Interviewer: What surface of the target does this binder cover?

Designer: Mostly beta strands, with a few adjoining loop residues, on an (S)-ureidoglycine aminohydrolase cupin domain-containing protein from Pseudomonadota. All structures and binding outcomes here are computed, not measured.

Interviewer: The target sequence is: MTQIIVDHNPSEEKLKQLGVSSWSIWDCAPSKFPLNFDSATESAYVLEGEIHVTPQGGETVVIKAGDFVVFPKGLKSNWEVTKQLKKHYKHS

The starting antibody Fv is: VH: QVQLKESGPGILQPSQTLSLTCSFSGFSFNEPGLGASWIRQPSGKGLEWLAHISQDDDKWYNPSLKSRLKISKDTSNNQVFLKITSVDTADTATYYCVQLYRNYWGQGTSVTVSS VL: DIVLTQSPGSLAVSLGQRATISCRASESLEDDGSDWLHWYQQKPGQPPKLLIYRASDRASGIPDRFSGSGSRTDFTLTINPVEADDVATYYCQQFDELPVTFGAGTKLEIK

Computed backbone of the complex, before any changes:
């Protein structure tokens, strides 16, 4: 199961219950790179920017500031960071 | 916050092997850190990309220098290494360790190959 | 490898005037609707600083007097008006494919 799941309108209650504000911060400049999730699932909340993530054999998903996203373990993807990115993230 | 710091021999002789170390913090190869690259710059000249190593230990080299370059990493100690064999005066430069996809640059370390 | 050709190699401009620097790529840098050409500023003793990404977008904290334009193979960095703090060498860099390559640089001076 390698489908990217995006919640474009996460509630404040959801984010608080998950503890997103305590998650690590990651940032990335505009660039292109492959990114595979071989070891763990990543949950992320995008604080700034925009990414276009294309799963191997799938359609591109656009993820923007304010979105909550899950990148499942086993996902193989290509990333295009189109605007300076900043996100909370956690691996599970 | 991501920080990268290069270290090297400063001065070496032609035909020796240049060994460079990049020590970093604020990311880890056990996390989505996107790897590290080496870029060099001779004094007063342009930037030259040398090599990249990914989180998954995939490696890329500048084709014009490929036979002389070896990049490697030590995940446990947060270090990336570059070796350049058979150096000559053309290898005199400032060497940068870079997390290029995230636009983090080290301050650089100067290397002089004296004749 | 993608070759980036910058011109001119050096440029002298009066304070308050316009500086124009060009970068031509040996093949198109367009991919999925974006042109993957970046511009950097470098002052002596410092690593390069990102100015413009994806041909025309300013990096955070970069003043409006820096602008980028162009597409596919032909790109331009414009500095208008030139200020004393802009004395530096400017590099274009492509991020479309490996190996990442840079132009040879353009040194900007005040005349």
């Amino acid at each position: 199961m390698t489908q990217i799941i995006v919640d474009h309108n996460p509630s404040e209650e959801k984010l608080k219950q998950l503890g997103v504000s305590s998650w690590s911060i990651w940032d990335c400049a505009p660039s292109k790179f492959p990114l595979n999730f071989d070891s763990a699932t990543e949950s992320a909340y995008v604080l700034e920017g925009e990414i276009h993530v294309t799963p191997q054999g799938g359609e591109t998903v656009v993820i923007k500031a304010g979105d909550f996203v899950v990148f499942p373990k086993g996902l193989k993807s290509n990333w295009e960071v189109t605007k300076q990115l900043k996100k909370h993230y956690k691996h599970s | 916050q991501v920080q990268l710091k290069e270290s090297g021999p400063g001065i070496l002789q032609p035909s020796q092997t240049l060994s460079l170390t990049c020590s970093f913090s604020g990311f880890s190869f056990n996390e989505p850190g996107l790897g590290a690259s080496w870029i060099r710059q001779p004094s007063g000249k342009g930037l030259e990309w040398l090599a990249h190593i990914s989180q998954d230990d995939d490696k890329w080299y500048n084709p014009s220098l490929k036979s002389r370059l070896k990049i490697s990493k030590d995940t446990s100690n947060n270090q990336v290494f570059l070796k350049i064999t058979s150096v000559d005066t053309a290898d005199t430069a400032t060497y940068y360790c870079v997390q290029l996809y995230r636009n983090y640059w080290g301050q650089g370390t100067s290397v002089t190959v004296s004749s | 490898d993608i070759v980036l050709t910058q011109s001119p190699g050096s440029l002298a401009v009066s304070l308050g005037q316009r500086a124009t620097i060009s970068c031509r790529a040996s093949e198109s840098l367009e991919d999925d609707g974006s042109d993957w050409l970046h511009w950097y500023q470098q002052k002596p003793g410092q690593p390069p600083k990102l100015l413009i990404y994806r041909a025309s977008d300013r990096a955070s904290g970069i003043p409006d007097r820096f602008s980028g334009s162009g597409s596919r193979t032909d790109f331009t960095l414009t500095i208008n008006p030139v200020e004393a703090d802009d004395v530096a060498t400017y590099y274009c860099q492509q991020f479309d494919e490996l190996p990442v390559t840079f132009g040879a640089g353009t040194k900007l001076e005040i005349k």

Designer: H: and L: mark the binder's heavy and light chains, numbered sequentially rather than by an antibody scheme. Target residues have no prefix. Each trial is compared with the baseline, the best design so far.

Interviewer: Before I order H:N103->F/L:W36->S, does it hurt binding?

Designer: Yes, predicted binding suffers badly, and no reliable pose emerges. In the baseline, L:W36 rests against S31, K32 and E80, while H:N103 only grazes A29. Either losing the broad indole or adding a bulky phenylalanine could be responsible.

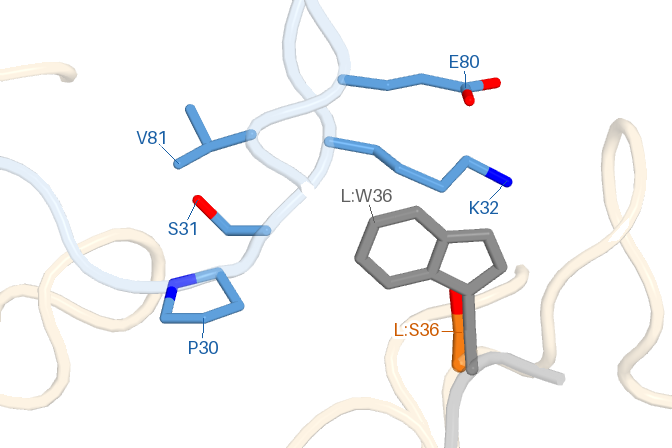
L:W36->S laid onto the earlier pose near S31, K32 and E80, with the old side chain gray, the new orange and target residues blue. Dashes in these pictures mark polar contacts in a single prediction; the text goes by what most predictions agree on, which may be fewer bonds.

Interviewer: How does H:S54->D/L:D32->N compare with the baseline?

Designer: It probably outperforms it, and both swaps carry forward. L:D32 puts a negative charge beside E80, whereas neutral asparagine hydrogen-bonds to it. That plausibly explains the gain, though the swaps aren't separated. H:54 has no stable contact either way, and H:E31 loses its hydrogen bond to Y89.

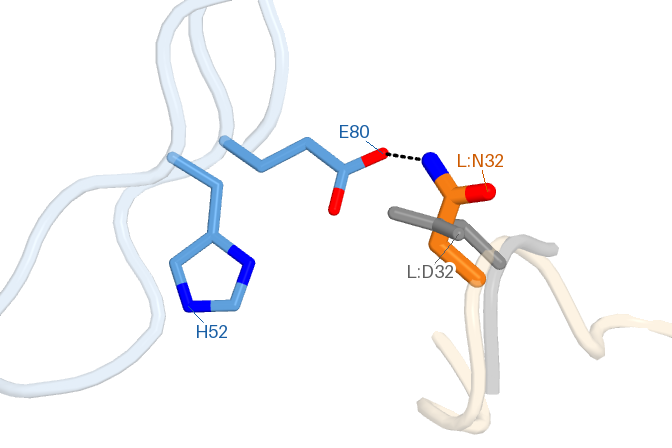
L:D32->N beside H52 and E80.

Interviewer: Does H:Y101->I bind more tightly or more loosely?

Designer: Much more loosely, by prediction. Isoleucine keeps this CDR-H3 residue's backbone hydrogen bonds to A29 and S31 and its packing against S31 and F33, and even reaches C28. The contacts don't explain the drop; perhaps tyrosine's flat ring fits better than a branched chain.

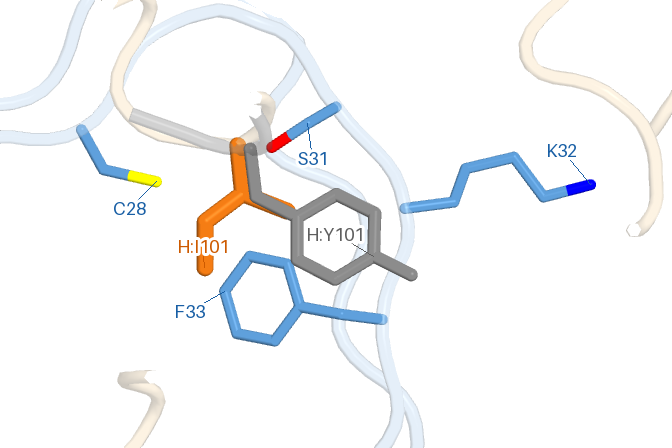
H:Y101->I among C28, S31, K32 and F33.

Interviewer: Does H:P32->Y hurt binding?

Designer: No, it's predicted to help, and it joins the baseline. In CDR-H1, proline touches W26, Y89 and H91, with a backbone hydrogen bond to W26. Tyrosine lies against W26, L35 and E42 and hydrogen-bonds to E42 and K87. A ring with a polar tip seems suited to this hydrophobic patch edged with charges. H:D56 also stops sitting close to the like-charged D38.

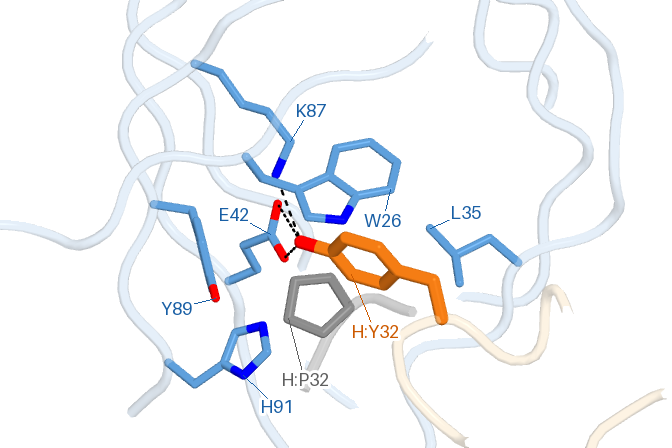
H:P32->Y with W26, L35, E42 and K87.

Interviewer: Evaluate H:L34->V/H:Y101->W against the baseline.

Designer: It probably underperforms. Valine still touches W26 and F33, and tryptophan keeps tyrosine's contacts while adding a hydrogen bond to the K32 backbone. The contacts offer no clear cause, although both size changes could disturb the fit around F33.

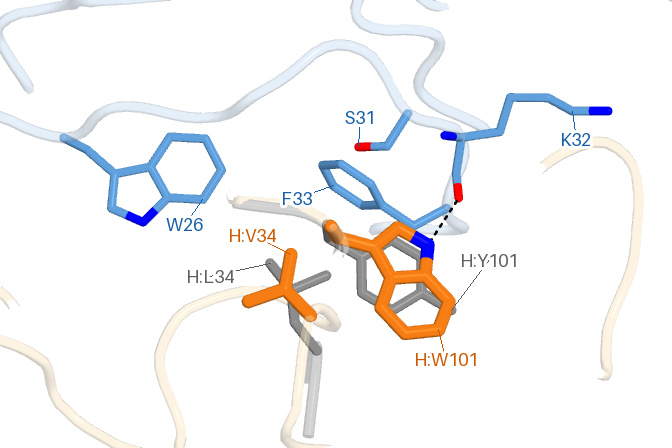
H:L34->V/H:Y101->W near W26, S31, K32 and F33.

Interviewer: Is binding tighter or looser with L:Y53->N/L:D96->E?

Designer: Far looser, as modelled. L:Y53 spans P30 and K83, but asparagine reaches only P30. Glutamate preserves the salt bridge and backbone hydrogen bond to K32. L:W36 gains contact with P30, while L:H38 loses its hydrogen bond to that backbone, so the light chain may sit less well.

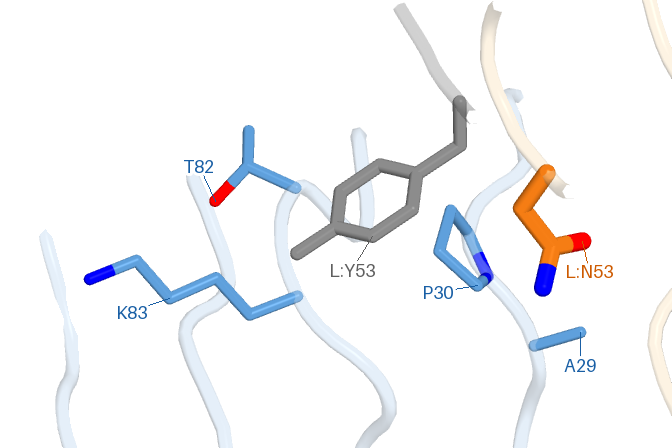
L:Y53->N near P30, T82 and K83.

Interviewer: Would H:Y32->R/L:Y53->F harm binding?

Designer: Yes, the computed loss is large. Arginine retains only the W26 contact, giving up L35 and the hydrogen bonds to E42 and K87. Phenylalanine still covers P30 and K83. That points toward the heavy-chain swap, without clearing the other.

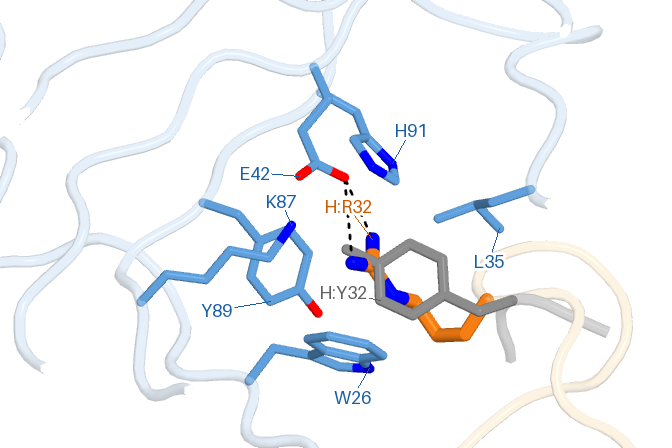
H:Y32->R with W26, L35, E42 and K87.

Interviewer: How does H:R102->H/L:R54->D fare against the baseline?

Designer: It probably falls far short, with no dependable pose to inspect. In the baseline, H:R102 lies against W26 and C28, forms a salt bridge with D27 and hydrogen-bonds to its backbone. L:R54 touches T82 and bonds to its backbone. Replacing both arginines may remove too much anchoring.

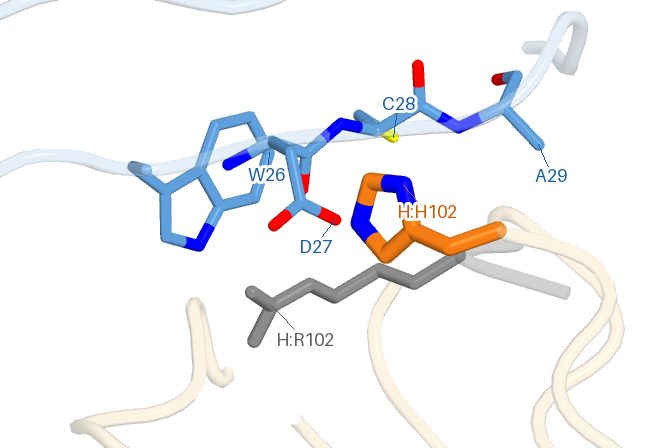
H:R102->H laid onto the earlier pose beside W26, D27 and C28.

Interviewer: Does L:Y53->H/L:D96->V tighten or loosen binding?

Designer: It's expected to loosen it greatly. Histidine keeps P30 but loses K83, and valine keeps the backbone hydrogen bond to K32 but cannot pair with its charge. The L:H38 bond to P30 and L:F95 contact with S31 also disappear, so several losses may add up.

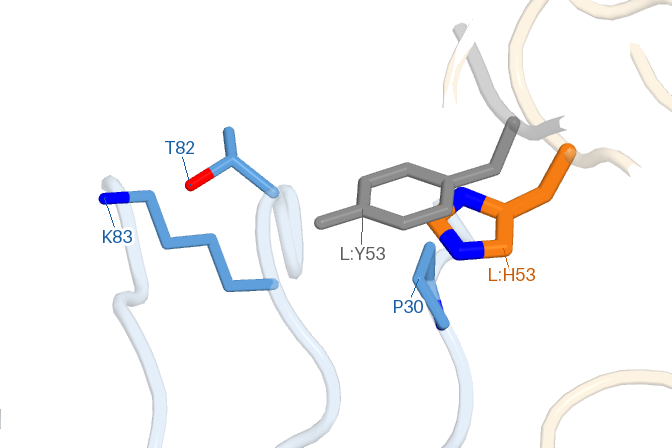
L:Y53->H beside P30, T82 and K83.

Interviewer: Before I order L:Y53->V/L:F95->Y, is there a cost to binding?

Designer: Yes, a large predicted one. Valine touches P30 but not K83, while tyrosine meets S31 as phenylalanine does. The shorter reach at L:53 or a poorly accommodated hydroxyl at L:95 might be the cause.

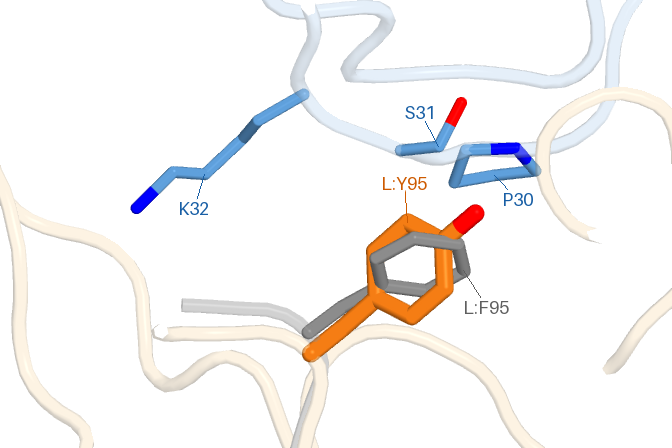
L:F95->Y near P30, S31 and K32.

Interviewer: Evaluate H:L34->I/L:N32->D.

Designer: It probably underperforms the baseline. Isoleucine keeps leucine's contacts with W26 and F33. L:N32 only brushes T60 and E80 in this baseline, but aspartate returns a negative charge beside E80, and H:D56 is near D38 again. Repulsion is a reasonable suspect, though isoleucine's branching could contribute.

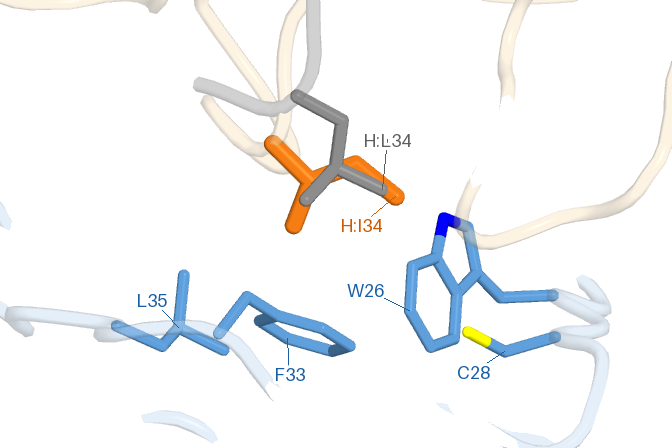
H:L34->I among W26, C28, F33 and L35.

Interviewer: Does H:Y101->W/H:R102->Q hold the target more tightly or more loosely?

Designer: Much more loosely, in the prediction. Tryptophan again adds a bond to the K32 backbone. Glutamine keeps arginine's packing and its bond to the D27 backbone but loses the salt bridge, and H:Y104 stops packing against D27. The missing charge may matter, but it isn't isolated here.

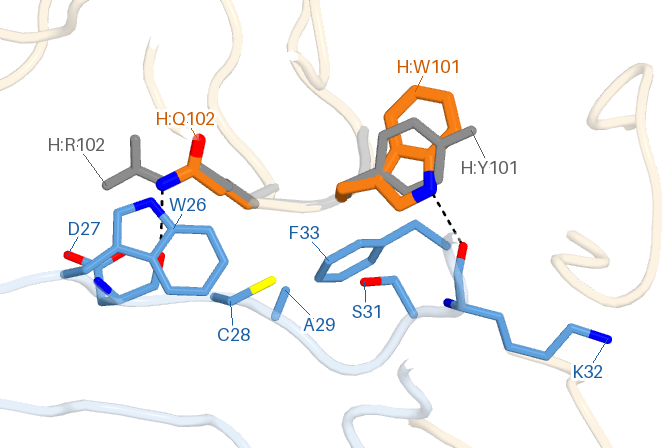
H:Y101->W/H:R102->Q with W26, D27, K32 and F33.

Interviewer: Does L:H38->I/L:Y53->S hurt binding?

Designer: Yes, modelled binding suffers. Isoleucine cannot make histidine's hydrogen bond to the P30 backbone, and serine keeps P30 but loses K83. H:Y101 also loses its backbone bond with A29. New contacts, L:R54 with P30 and L:N32 with E80, apparently don't compensate.

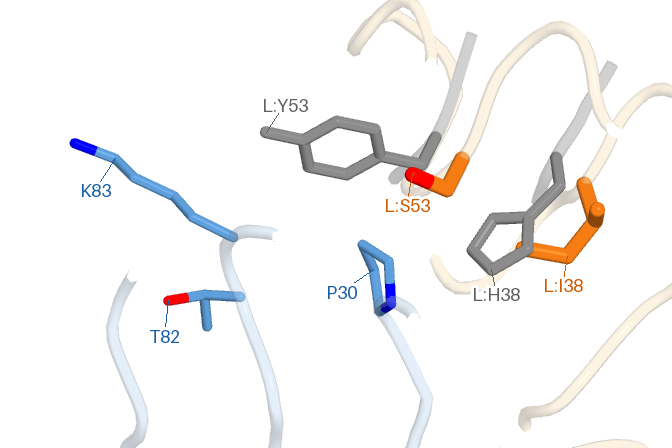
L:H38->I/L:Y53->S near P30, T82 and K83.

Interviewer: Where does H:Y32->A/L:D96->S stand against the baseline?

Designer: Probably below it. Alanine trades tyrosine's packing and its bonds to E42 and K87 for a backbone hydrogen bond to W26. Serine keeps the backbone bond to K32 without the salt bridge. Either side-chain loss could account for the decline.

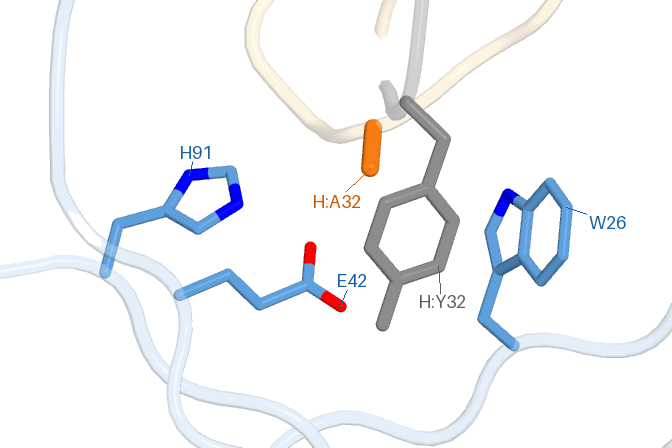
H:Y32->A near W26, E42 and H91, with the old binder laid onto the new pose.

Interviewer: Is L:F95->N a tighter or looser binder?

Designer: A far looser one, by prediction. Asparagine in this CDR-L3 position still touches S31 and adds a hydrogen bond to the K32 backbone, yet L:H38 loses its bond to P30 and L:Y53 loses K83. I infer that the phenyl ring helps position its neighbors, a role an extra hydrogen bond doesn't replace.

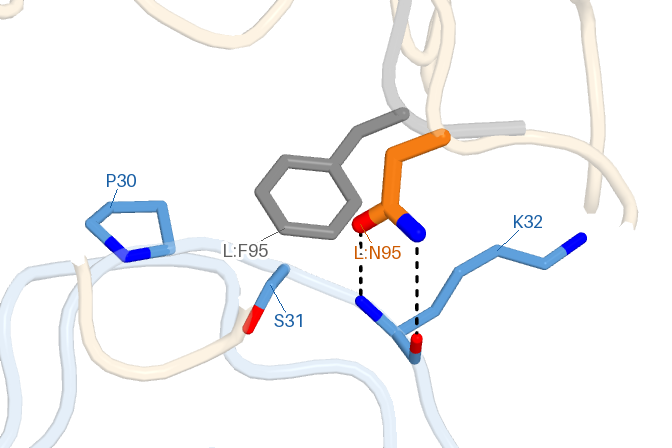
L:F95->N beside P30, S31 and K32.

Interviewer: Would H:R102->M weaken binding?

Designer: Yes, predicted binding drops sharply. Methionine keeps W26 but loses C28 and both interactions with D27. As a lone swap, it suggests that a long side chain isn't enough here without arginine's charged, hydrogen-bonding tip.

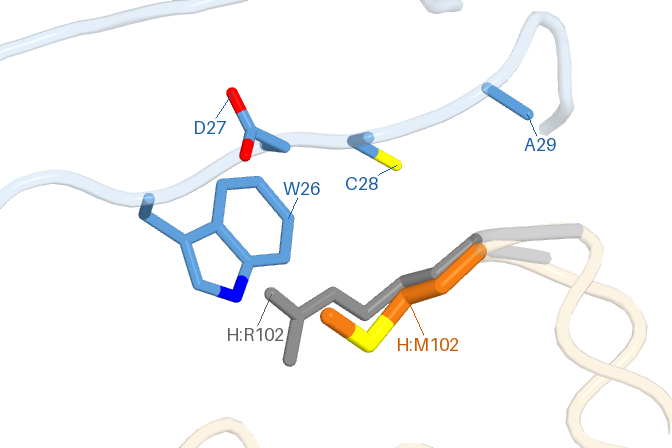
H:R102->M beside W26, D27 and C28.

Interviewer: How does H:F29->I/L:S34->G compare with the baseline?

Designer: It probably outperforms it, and both swaps are kept. Neither position, in CDR-H1 and CDR-L1 respectively, contacts the target consistently before or after. H:E31 gains a hydrogen bond to W26 and L:N32 settles against E80, while L:R54 loses its bond to T82. The benefit may come indirectly through loop shape, and neither swap can be credited alone.

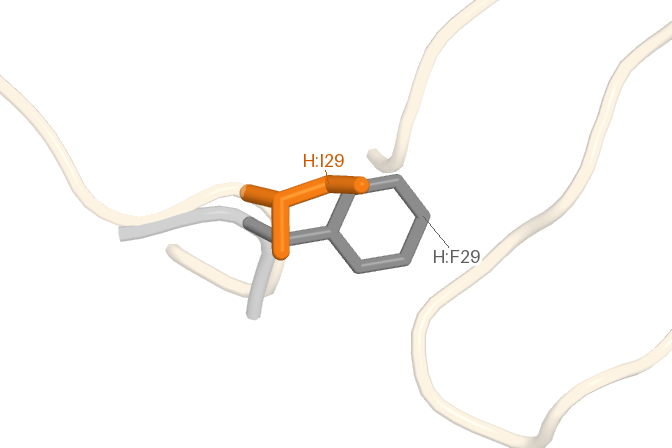
H:F29->I, with no target residue close enough to draw.

Interviewer: Does L:A59->F/L:F95->N bind more tightly or more loosely?

Designer: Much more loosely, as computed. The framework phenylalanine reaches Q84, where alanine has no lasting contact. Asparagine again keeps S31 and bonds to the K32 backbone, and L:H38 again loses its bond to P30. H:E31 loses its bond to W26, and H:Y101 its contact with K32. Since L:F95->N does badly alone, it is the likelier cause.

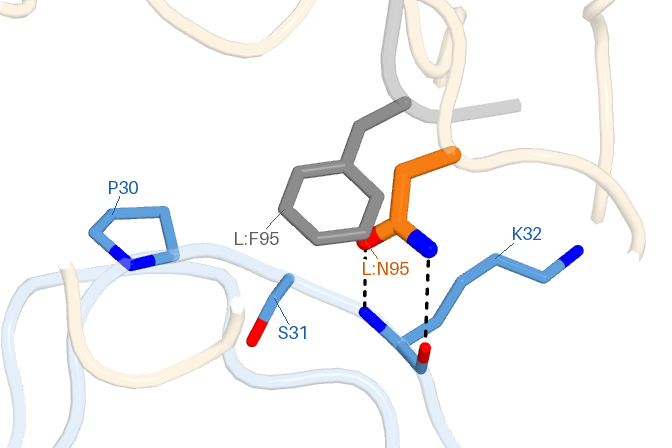
L:F95->N with P30, S31 and K32.

Interviewer: Which design comes out best overall?

Designer: The one carrying H:F29->I/H:P32->Y/H:S54->D/L:D32->N/L:S34->G. Its modelled interface is confident, and it is predicted to bind far better than the start.

Its sequence is: VH: QVQLKESGPGILQPSQTLSLTCSFSGFSINEYGLGASWIRQPSGKGLEWLAHIDQDDDKWYNPSLKSRLKISKDTSNNQVFLKITSVDTADTATYYCVQLYRNYWGQGTSVTVSS VL: DIVLTQSPGSLAVSLGQRATISCRASESLEDNGGDWLHWYQQKPGQPPKLLIYRASDRASGIPDRFSGSGSRTDFTLTINPVEADDVATYYCQQFDELPVTFGAGTKLEIK

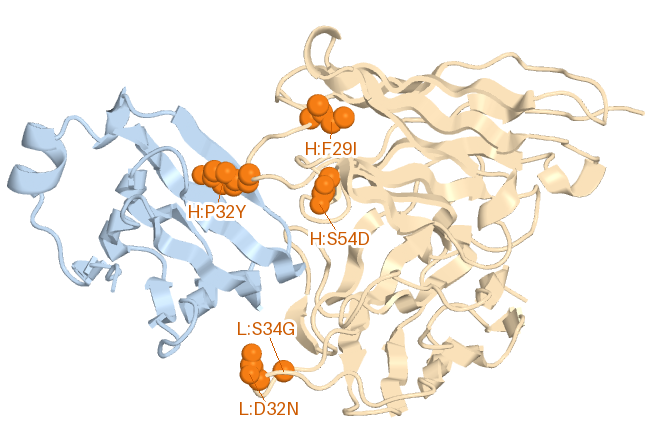
The whole final complex, with the target pale blue, the binder pale orange and side chains that differ from the start as orange spheres.

Interviewer: What does this target want from a binder?

Designer: The predictions favor a close fit along W26 through L35. Single swaps give the firmest evidence: arginine at H:102 to pair with D27, tyrosine at H:101 against S31 and F33, tyrosine at H:32 to cover W26 and L35 while bonding to E42 and K87, and phenylalanine at L:95 beside S31.

Paired swaps more tentatively favor leucine at H:34 on W26 and F33, tryptophan at L:36 over S31 and K32, histidine at L:38 for the P30 backbone, and tyrosine at L:53 across P30 and K83. They also favor aspartate at L:96 opposite K32, neutral asparagine at L:32 beside E80, and H:I29 with L:G34 away from direct contact.

The predictions argue against putting more negative charge near E80, removing the salt bridges to D27 and K32, or trading interface rings for smaller side chains, even when that adds a hydrogen bond.